User: The target is the gamma subunit of a bacterial acetone carboxylase: MSVSHDINTLRELKDGKLSFEKLHGLISGFKDADRFDKMVQIWQESVEWDDPILLPLAEHLFVVRKPDGRRVVKSTWGYEYCEAQENWKLHAKVFVRDTEELINEIYPDKLGCDPEWMQLREYYDPLSGTLLEVEVVPPGYPIVHDFKPDIDTFYRDWLGRPVP

The starting design is a 64-residue minibinder: MKFTEQEIRDLEHKRFLMQPRNPGQQVDENIYVKFVRAKGRFYFVFFENDGDDIHVLDIIELFN

Here is the predicted structure of the unmutated complex.
């Protein structure tokens, strides 16, 4: 596959200037390990802080390495949630939509849920105020740690190398 | 990793793709991409969202 890998192509992707055909072709054209490294490079260039990104957790959440060697969960805007093995959701700003009025602010009646059976739980980045994740959960459902990344195993088993 | 037809339907009906305040990155008229965690892995999900319905167009795994 012959795809441009120059800095201009990466900047166009960062700036949201690539069309669907070009973006889809770029991502699908990367090899497994190369795709990971290329996307990490793109995310690293999209943030203003210098901590190396080790693993994405979500669009705006990353596990990074700190100068002292710790691995912490950090947002695009620089908020540091916790150590990588802990649940970042416990450190986010949580808003619960548990009434018809609150649910209808986001989803019109045809798309809403019955708040007696399900609630919308929203997780916001405390620094930027950006919505990070929405869960649809029964009333009283606990905030679970639904993704515990084993970074060392991921790098060894899927990438074939140690964590940098 | 392949998604089954039911898993694709689940994505299309899940309210997190259908988020007016966080619609994903627009890459064409009514076409968006979101970075989604599912099945213990990460994916780019390309989808059409016309305000009423979502149709998954493709799913590309980040790591494999």
């Amino acid at each position: 596959m012959s795809v441009s890998h120059d800095i201009n192509t990466l900047r166009e992707l960062k700036d949201g200037k690539l069309s669907f055909e070009k973006l889809h072709g770029l991502i699908s054209g990367f090899k497994d390990a190369d795709r990971f490294d290329k996307m990490v490079q793109i995310w690293q260039e999209s943030v203003e802080w210098d901590d190396p990104i080790l693993l994405p957790l979500a669009e705006h959440l990353f596990v990074v390495r700190k100068p002292d060697g710790r691995r912490v969960v950090k947002s695009t805007w620089g908020y540091e949630y916790c150590e990588a093995q802990e649940n970042w959701k416990l450190h986010a700003k949580v808003f619960v939509r548990d009434t018809e009025e609150l649910i209808n602010e986001i989803y019109p009646d045809k798309l809403g849920c019955d708040p007696e059976w399900m609630q919308l739980r929203e997780y916001y980045d405390p620094l930027s105020g950006t919505l990070l994740e929405v869960e649809v959960v029964p009333p009283g459902y606990p905030i679970v740690h639904d993704f515990k990344p084993d970074i060392d195993t991921f790098y060894r088993d899927w990438l074939g190398r140690p964590v940098p | 990793m392949k998604f089954t037809e039911q898993e694709i339907r689940d994505l299309e009906h899940k309210r997190f793709l259908m988020q007016p305040r966080n619609p994903g990155q627009q890459v064409d008229e009514n076409i968006y991409v979101k970075f989604v965690r599912a099945k213990g892995r990460f994916y780019f999900v390309f989808f059409e969202n016309d305000g009423d319905d979502i149709h998954v167009l493709d799913i590309i795994e980040l790591f494999n």

What is the site like?

Expert: It spans target helices bearing Phe36, Met39 and Trp43, strands bearing Pro56, Leu120 and Val134, and neighboring loops, with charged residues among the hydrophobic ones. The starting design has no reliably predicted position on it. All structures and binding effects here come from computation, not experiment. Each candidate is compared with the template, the top-ranked design up to that point.

User: Take F44S, in the binder's third strand. How does it do?

Expert: It ranks lower. A large aromatic ring gives way to a small polar group, but neither version docks convincingly, so contacts cannot explain the drop. The starting design remains the template.

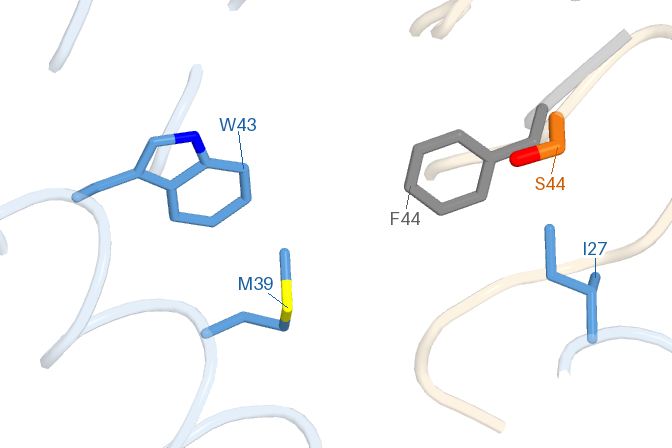
F44S near the target's Ile27, Met39 and Trp43, with the old side chain gray, the new one orange and target residues blue. Throughout, dashed lines are the polar contacts of just the one model drawn; the discussion ignores those that don't recur across predictions.

User: What about F16Y+R21Y+F46M, in the first helix, the following loop and the third strand?

Expert: This candidate also ranks lower and is set aside. Its placement stays uncertain, and the effects of the three changes cannot be separated.

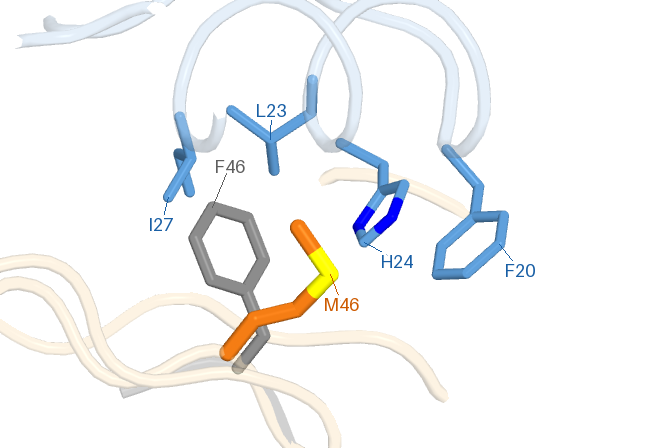
F46M beside the target's Phe20, Leu23, His24 and Ile27.

User: And R15L+Q25K+D28E, in the first helix and first strand?

Expert: It ranks far higher and becomes the template. The binder now has a well-defined predicted position. Its Glu28 rests against the target's Phe20 and hydrogen-bonds to that residue's backbone. Its Lys25 grazes the target's Lys14 and Gly16, while its Leu15 makes no consistent contact. These few contacts hardly explain so large a gain, and no single change can take the credit.

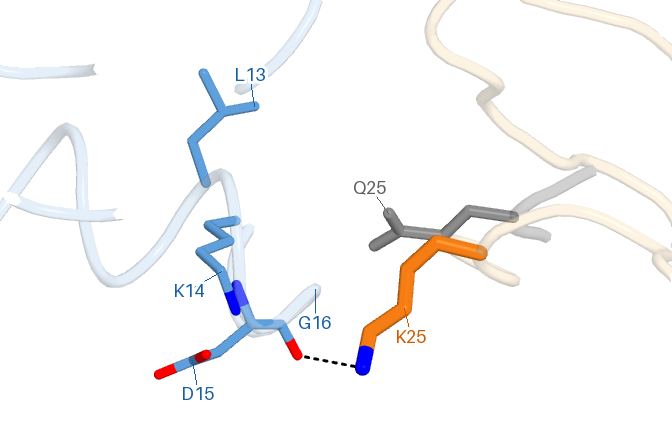
Q25K next to the target's Leu13, Lys14, Asp15 and Gly16.

User: How does L17I+K25E+L57A fare, spanning the first helix and the first and fourth strands?

Expert: Far lower, with the docking uncertain again. In the template, binder Leu17 nestles against the target's Tyr107, Leu120 and Val134, while binder Lys25 and Leu57 make only glancing contacts. Reshaping Leu17 could matter, but so could the charge reversal or the truncation to alanine.

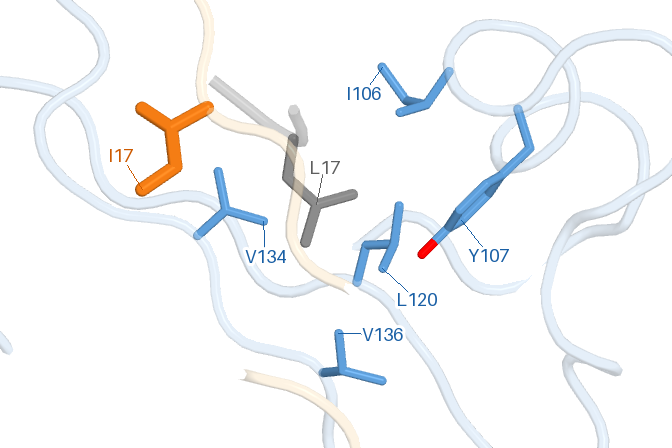
L17I, overlaid on the earlier design's pose, among the target's Tyr107, Leu120 and Val134.

User: Next is R21F+E61D+L62F, in the loop after the helix and near the C-terminus.

Expert: That one ranks lower. Binder Arg21 forms a salt bridge with the target's Glu122 and a hydrogen bond to its Tyr124. Phenylalanine gives up both, lying against the target's Ile106 and Leu131. Binder Asp61 skims the target's Arg35 just as glutamate does, and binder Phe62 adds contact with the target's Phe36, Met39 and Trp43. The extra hydrophobic contact does not rescue the combination, and which change hurts is unclear.

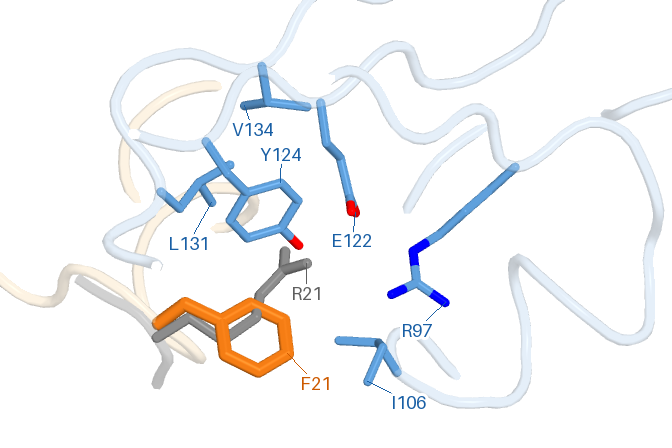
R21F with the target's Arg97, Ile106, Glu122, Tyr124 and Leu131.

User: What does L62S do alone, in the C-terminal tail?

Expert: The ranking is about level, so the template stays. Binder Leu62 makes a backbone hydrogen bond to the target's Arg35, which serine only brushes, while binder Phe44 gains contact with the target's Met39. In this template, the leucine side chain seems to contribute little.

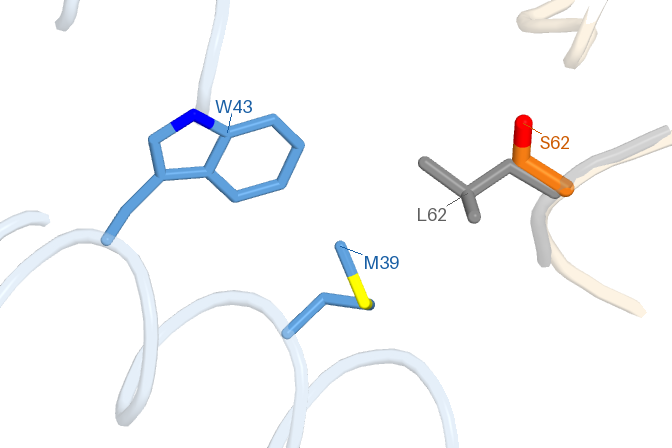
L62S near the target's Met39 and Trp43.

User: And K34R, in the second strand?

Expert: It ranks higher and is carried forward. Both lysine and arginine form a salt bridge with the target's Glu59. Arginine's flat guanidinium group can engage both oxygens of a carboxylate, which may make a better pairing, though the contacts themselves show no gain.

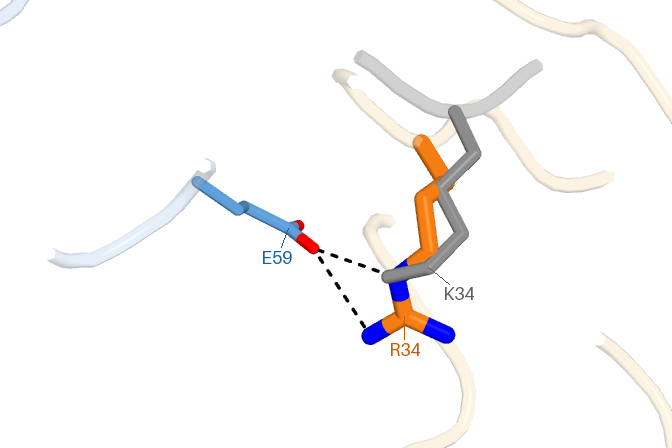
K34R facing the target's Glu59.

User: Back in the first helix, what happens with M18Y?

Expert: The candidate ranks lower. Binder Met18 lies along the target's Leu131, Leu132 and Glu133. Tyrosine hydrogen-bonds to Glu133 and reaches Val134 but loses Leu132. Nearby, binder His13 loses its hydrogen bond to the target's Tyr107, and binder Leu17 leaves the target's Leu120. The rigid ring may shift the helix where flexible methionine fits easily.

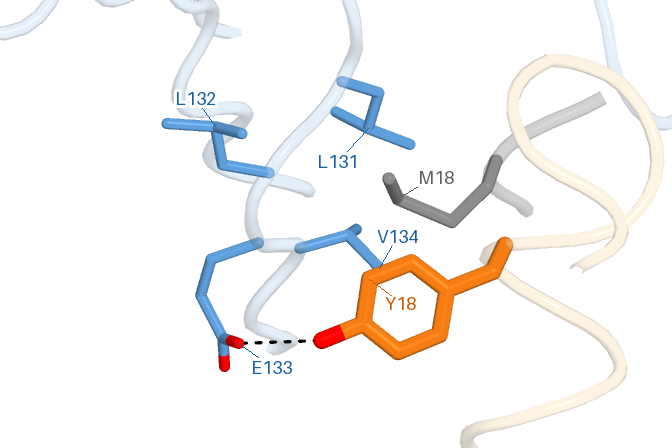
M18Y against the target's Leu131, Leu132, Glu133 and Val134.

User: What about its neighbor, with L17V?

Expert: Lower as well. Valine keeps the target's Tyr107 and Val134 and picks up Ile106, but no longer reaches Leu120. A shorter side chain probably leaves this hydrophobic patch underfilled, and valine's branching close to the backbone also suits a helix less well.

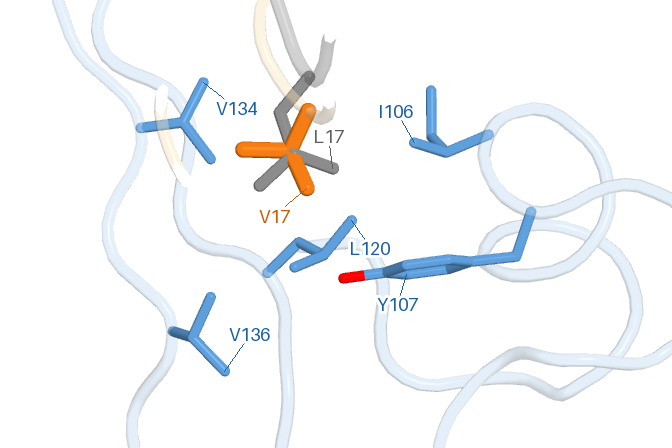
L17V among the target's Ile106, Tyr107, Leu120 and Val134.

User: And L17M at the same position?

Expert: It too ranks lower. Methionine keeps leucine's partners on the target, Tyr107, Leu120 and Val134, and adds a backbone hydrogen bond to Tyr107, but binder His13 loses its own bond to that tyrosine. Taken with valine, this suggests that leucine's shape matters beyond reach or hydrophobicity alone.

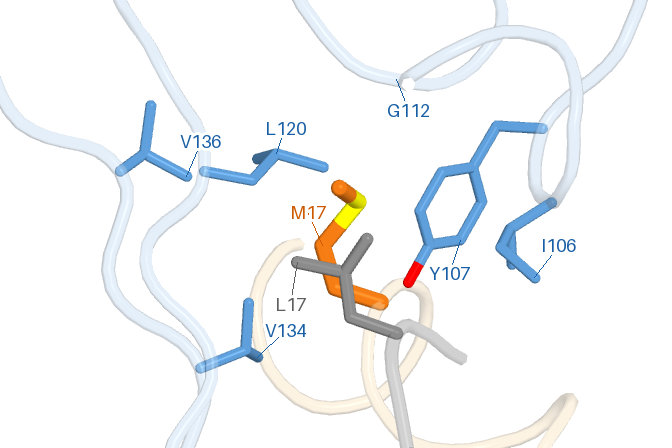
L17M surrounded by the target's Tyr107, Leu120 and Val134.

User: How does R34Y+F42W+F44R come out, across the second and third strands?

Expert: It ranks far lower and has no dependable docking. Tyrosine cannot replace binder Arg34's salt bridge to the target's Glu59. Tryptophan adds bulk where binder Phe42 fits against the target's Pro56, Leu57 and Phe147. Arginine brings a charge where binder Phe44 lightly meets the target's Met39. Any of these could be responsible.

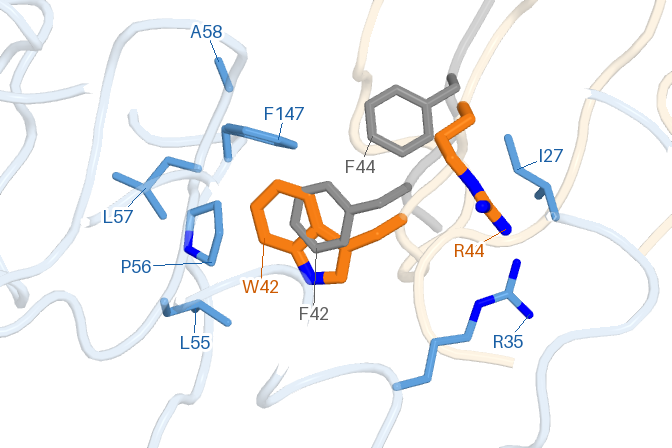
F42W and F44R near the target's Ile27, Arg35, Pro56, Leu57 and Phe147.

User: Consider R37S+L62R+N64D, in the second strand and the tail.

Expert: This ranks far lower. Binder Ser37 still touches the target's Phe147 but lacks arginine's salt bridge to Asp146. Binder Arg62 moves to the target's Phe30, losing the backbone bond to Arg35. Binder Asp64 loses asparagine's faint contacts with the target's Asp32 and Trp158. The broken salt bridge is a plausible cost, but it is not tested alone.

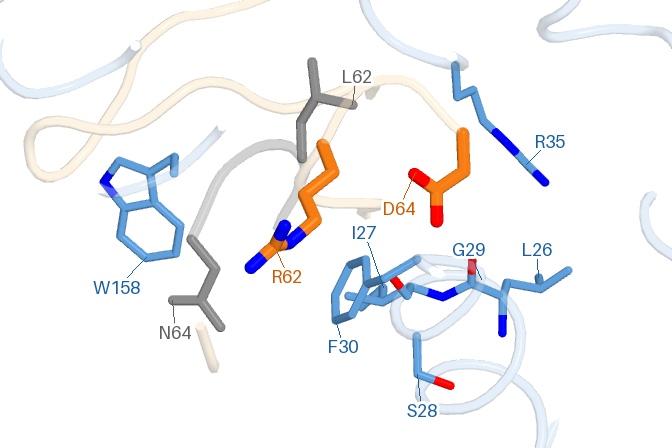
L62R and N64D with the target's Phe30, Arg35 and Trp158.

User: What about R21K, in the loop after the helix?

Expert: Its rank is essentially unchanged, and the template keeps arginine. Lysine loses the salt bridge to the target's Glu122 and the hydrogen bond to Tyr124, yet still lies against Leu131, close to the like charge of Arg97. Those polar links therefore look dispensable, at least with a long, positive replacement.

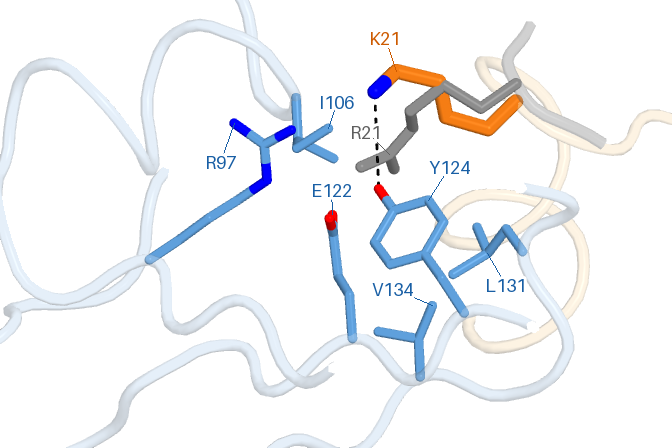
R21K near the target's Arg97, Glu122, Tyr124 and Leu131.

User: And reversing a charge in the first strand, with E28K?

Expert: It ties, more or less, and is not kept. Binder Glu28 shows no consistent contact in this comparison, so its link to the target's Phe20 seems to come and go. Lysine leans on Phe20 and forms a salt bridge with the target's Glu21, to no clear benefit. This position appears to accept either charge.

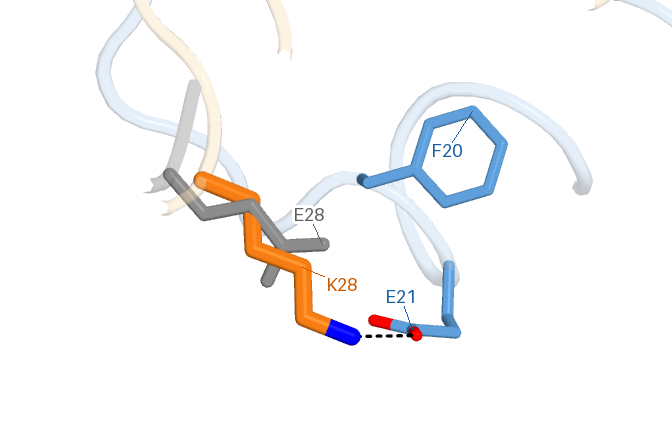
E28K by the target's Phe20 and Glu21, with the old binder overlaid on the new pose.

User: How does M18R do in the helix?

Expert: It ranks far lower. Arginine gains a salt bridge with the target's Glu133 but gives up methionine's packing along Leu131, Leu132 and Glu133. As with tyrosine, binder His13 loses its bond to the target's Tyr107 and binder Leu17 leaves the target's Leu120. A polar link to Glu133 apparently cannot make up for disturbing the helix's fit.

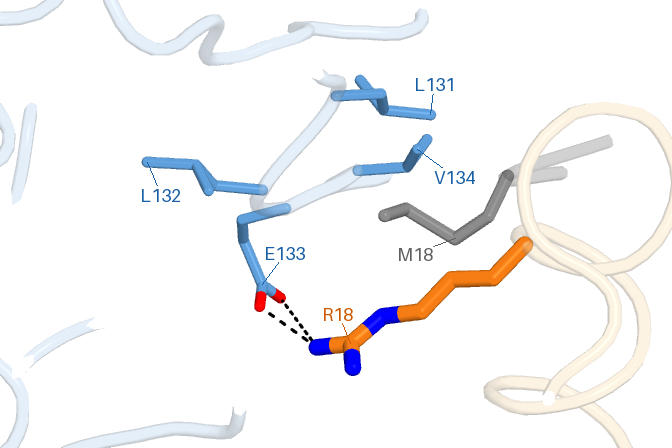
M18R alongside the target's Leu131, Leu132, Glu133 and Val134.

User: What happens with F63M, in the tail?

Expert: That candidate ranks higher and takes over as the template. Binder Phe63 contacts the target's Phe36, Trp43 and Pro56. Methionine keeps Phe36 and trades the others for Phe154, Trp158 and Leu159, while binder Leu62 settles against the target's Met39 and Trp43. The flexible chain may enter this aromatic-rich pocket more easily than a ring, leaving room for its neighbor.

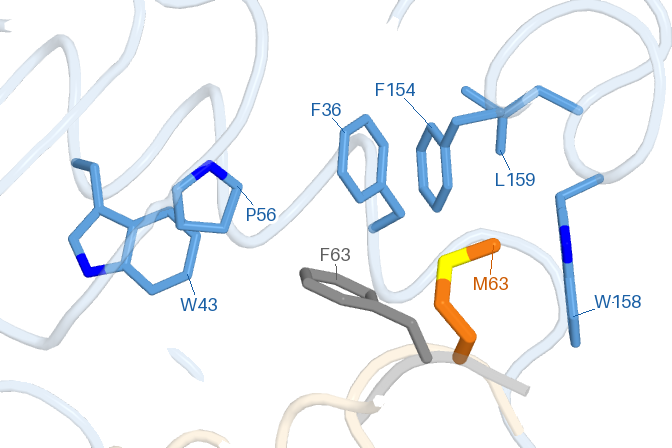
F63M amid the target's Phe36, Trp43, Pro56, Phe154, Trp158 and Leu159.

User: And R21V+Q26N+L62M, in the loop, first strand and tail?

Expert: The combination ranks far lower. Binder Val21 keeps contact with the target's Leu131 but loses the salt bridge to Glu122, and binder Asn26 just grazes the target's Gly16. Binder Met62 swaps the target's Met39 for Pro56. The helix also loses its His13 bond and part of its Leu17 packing. Since lysine at 21 loses the same salt bridge harmlessly, that loss alone is an unlikely explanation.

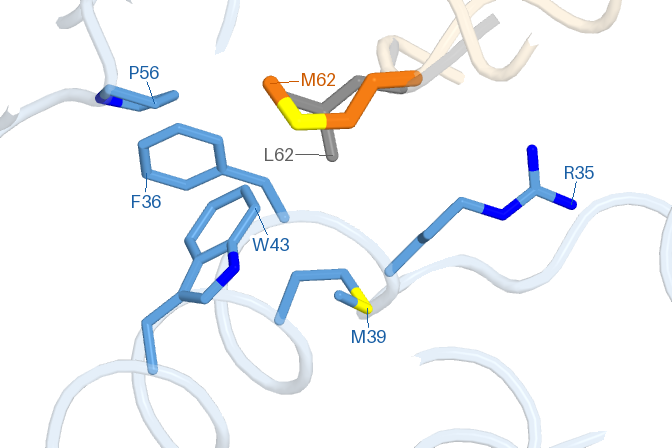
L62M with the target's Phe36, Met39, Trp43 and Pro56.

User: What about L62V by itself?

Expert: It ranks lower. Binder Leu62 now sits against the target's Phe36, Met39 and Trp43, whereas the shorter valine only skims Asp32 and Arg35. Serine's neutral result comes from a template with Phe63, where leucine lacks that packing, so position 62 seems to matter more once Met63 is present.

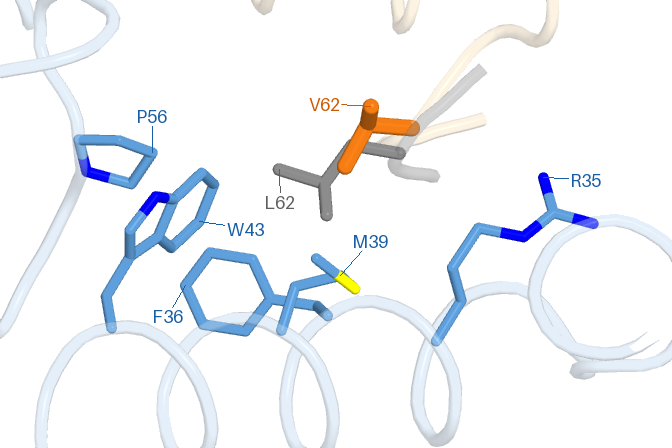
L62V near the target's Arg35, Phe36, Met39 and Trp43.

User: How does N22Y+E28V+I60W rank, in the loop and the first and fourth strands?

Expert: Far lower. Binder Asn22 hydrogen-bonds to the backbone of the target's Leu131, while tyrosine goes to the target's Glu59 instead. Binder Val28 touches the target's Phe20 without glutamate's hydrogen bond. Binder Trp60 spreads over the target's Leu13, Leu26 and Arg35, where isoleucine only brushes Arg35. Helix contacts with the target's Tyr107 and Leu120 rearrange or vanish, so the added bulk may displace the binder, though no change is isolated.

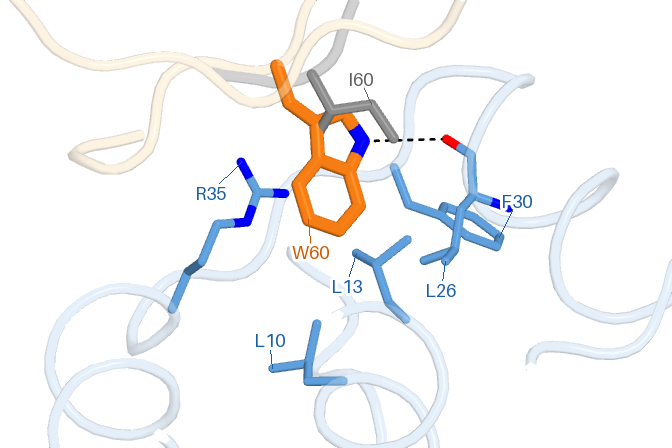
I60W beside the target's Leu13, Leu26, Phe30 and Arg35.

User: Which design is best overall?

Expert: The one carrying R15L+Q25K+D28E+K34R+F63M, which ranks far higher than the start and has a confidently predicted interface: MKFTEQEIRDLEHKLFLMQPRNPGKQVEENIYVRFVRAKGRFYFVFFENDGDDIHVLDIIELMN

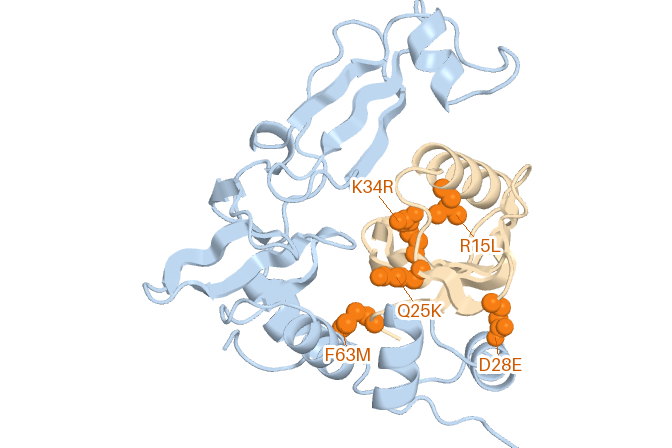
The whole final complex, with the target pale blue, the binder pale orange and side chains that differ from the start as orange spheres.

User: So what does this target want from a binder?

Expert: The predictions favor well-fitted hydrophobic side chains supported by polar links. On the binder's helix, they favor leucine at 17, against the target's Tyr107, Leu120 and Val134, and methionine at 18, along the target's Leu131 to Glu133. Binder His13's bond to Tyr107 is often missing in lower-ranked candidates. In the tail, they favor leucine at 62 together with methionine at 63, covering the target's Phe36, Met39, Trp43 and Trp158.

On the binder's strands, arginine is preferred to lysine at 34, opposite the target's Glu59. Binder Arg37 pairs with the target's Asp146, and binder Phe35, Phe42, Phe44 and Phe46 supply aromatic packing, although their individual contributions are less certain. Binder position 21 accepts arginine or lysine, and 28 accepts glutamate or lysine.

The predictions argue against valine or methionine at 17, tyrosine or arginine at 18, and valine at 62 beside Met63. Above all, they discourage gaining a hydrogen bond or salt bridge at the expense of packing that already fits.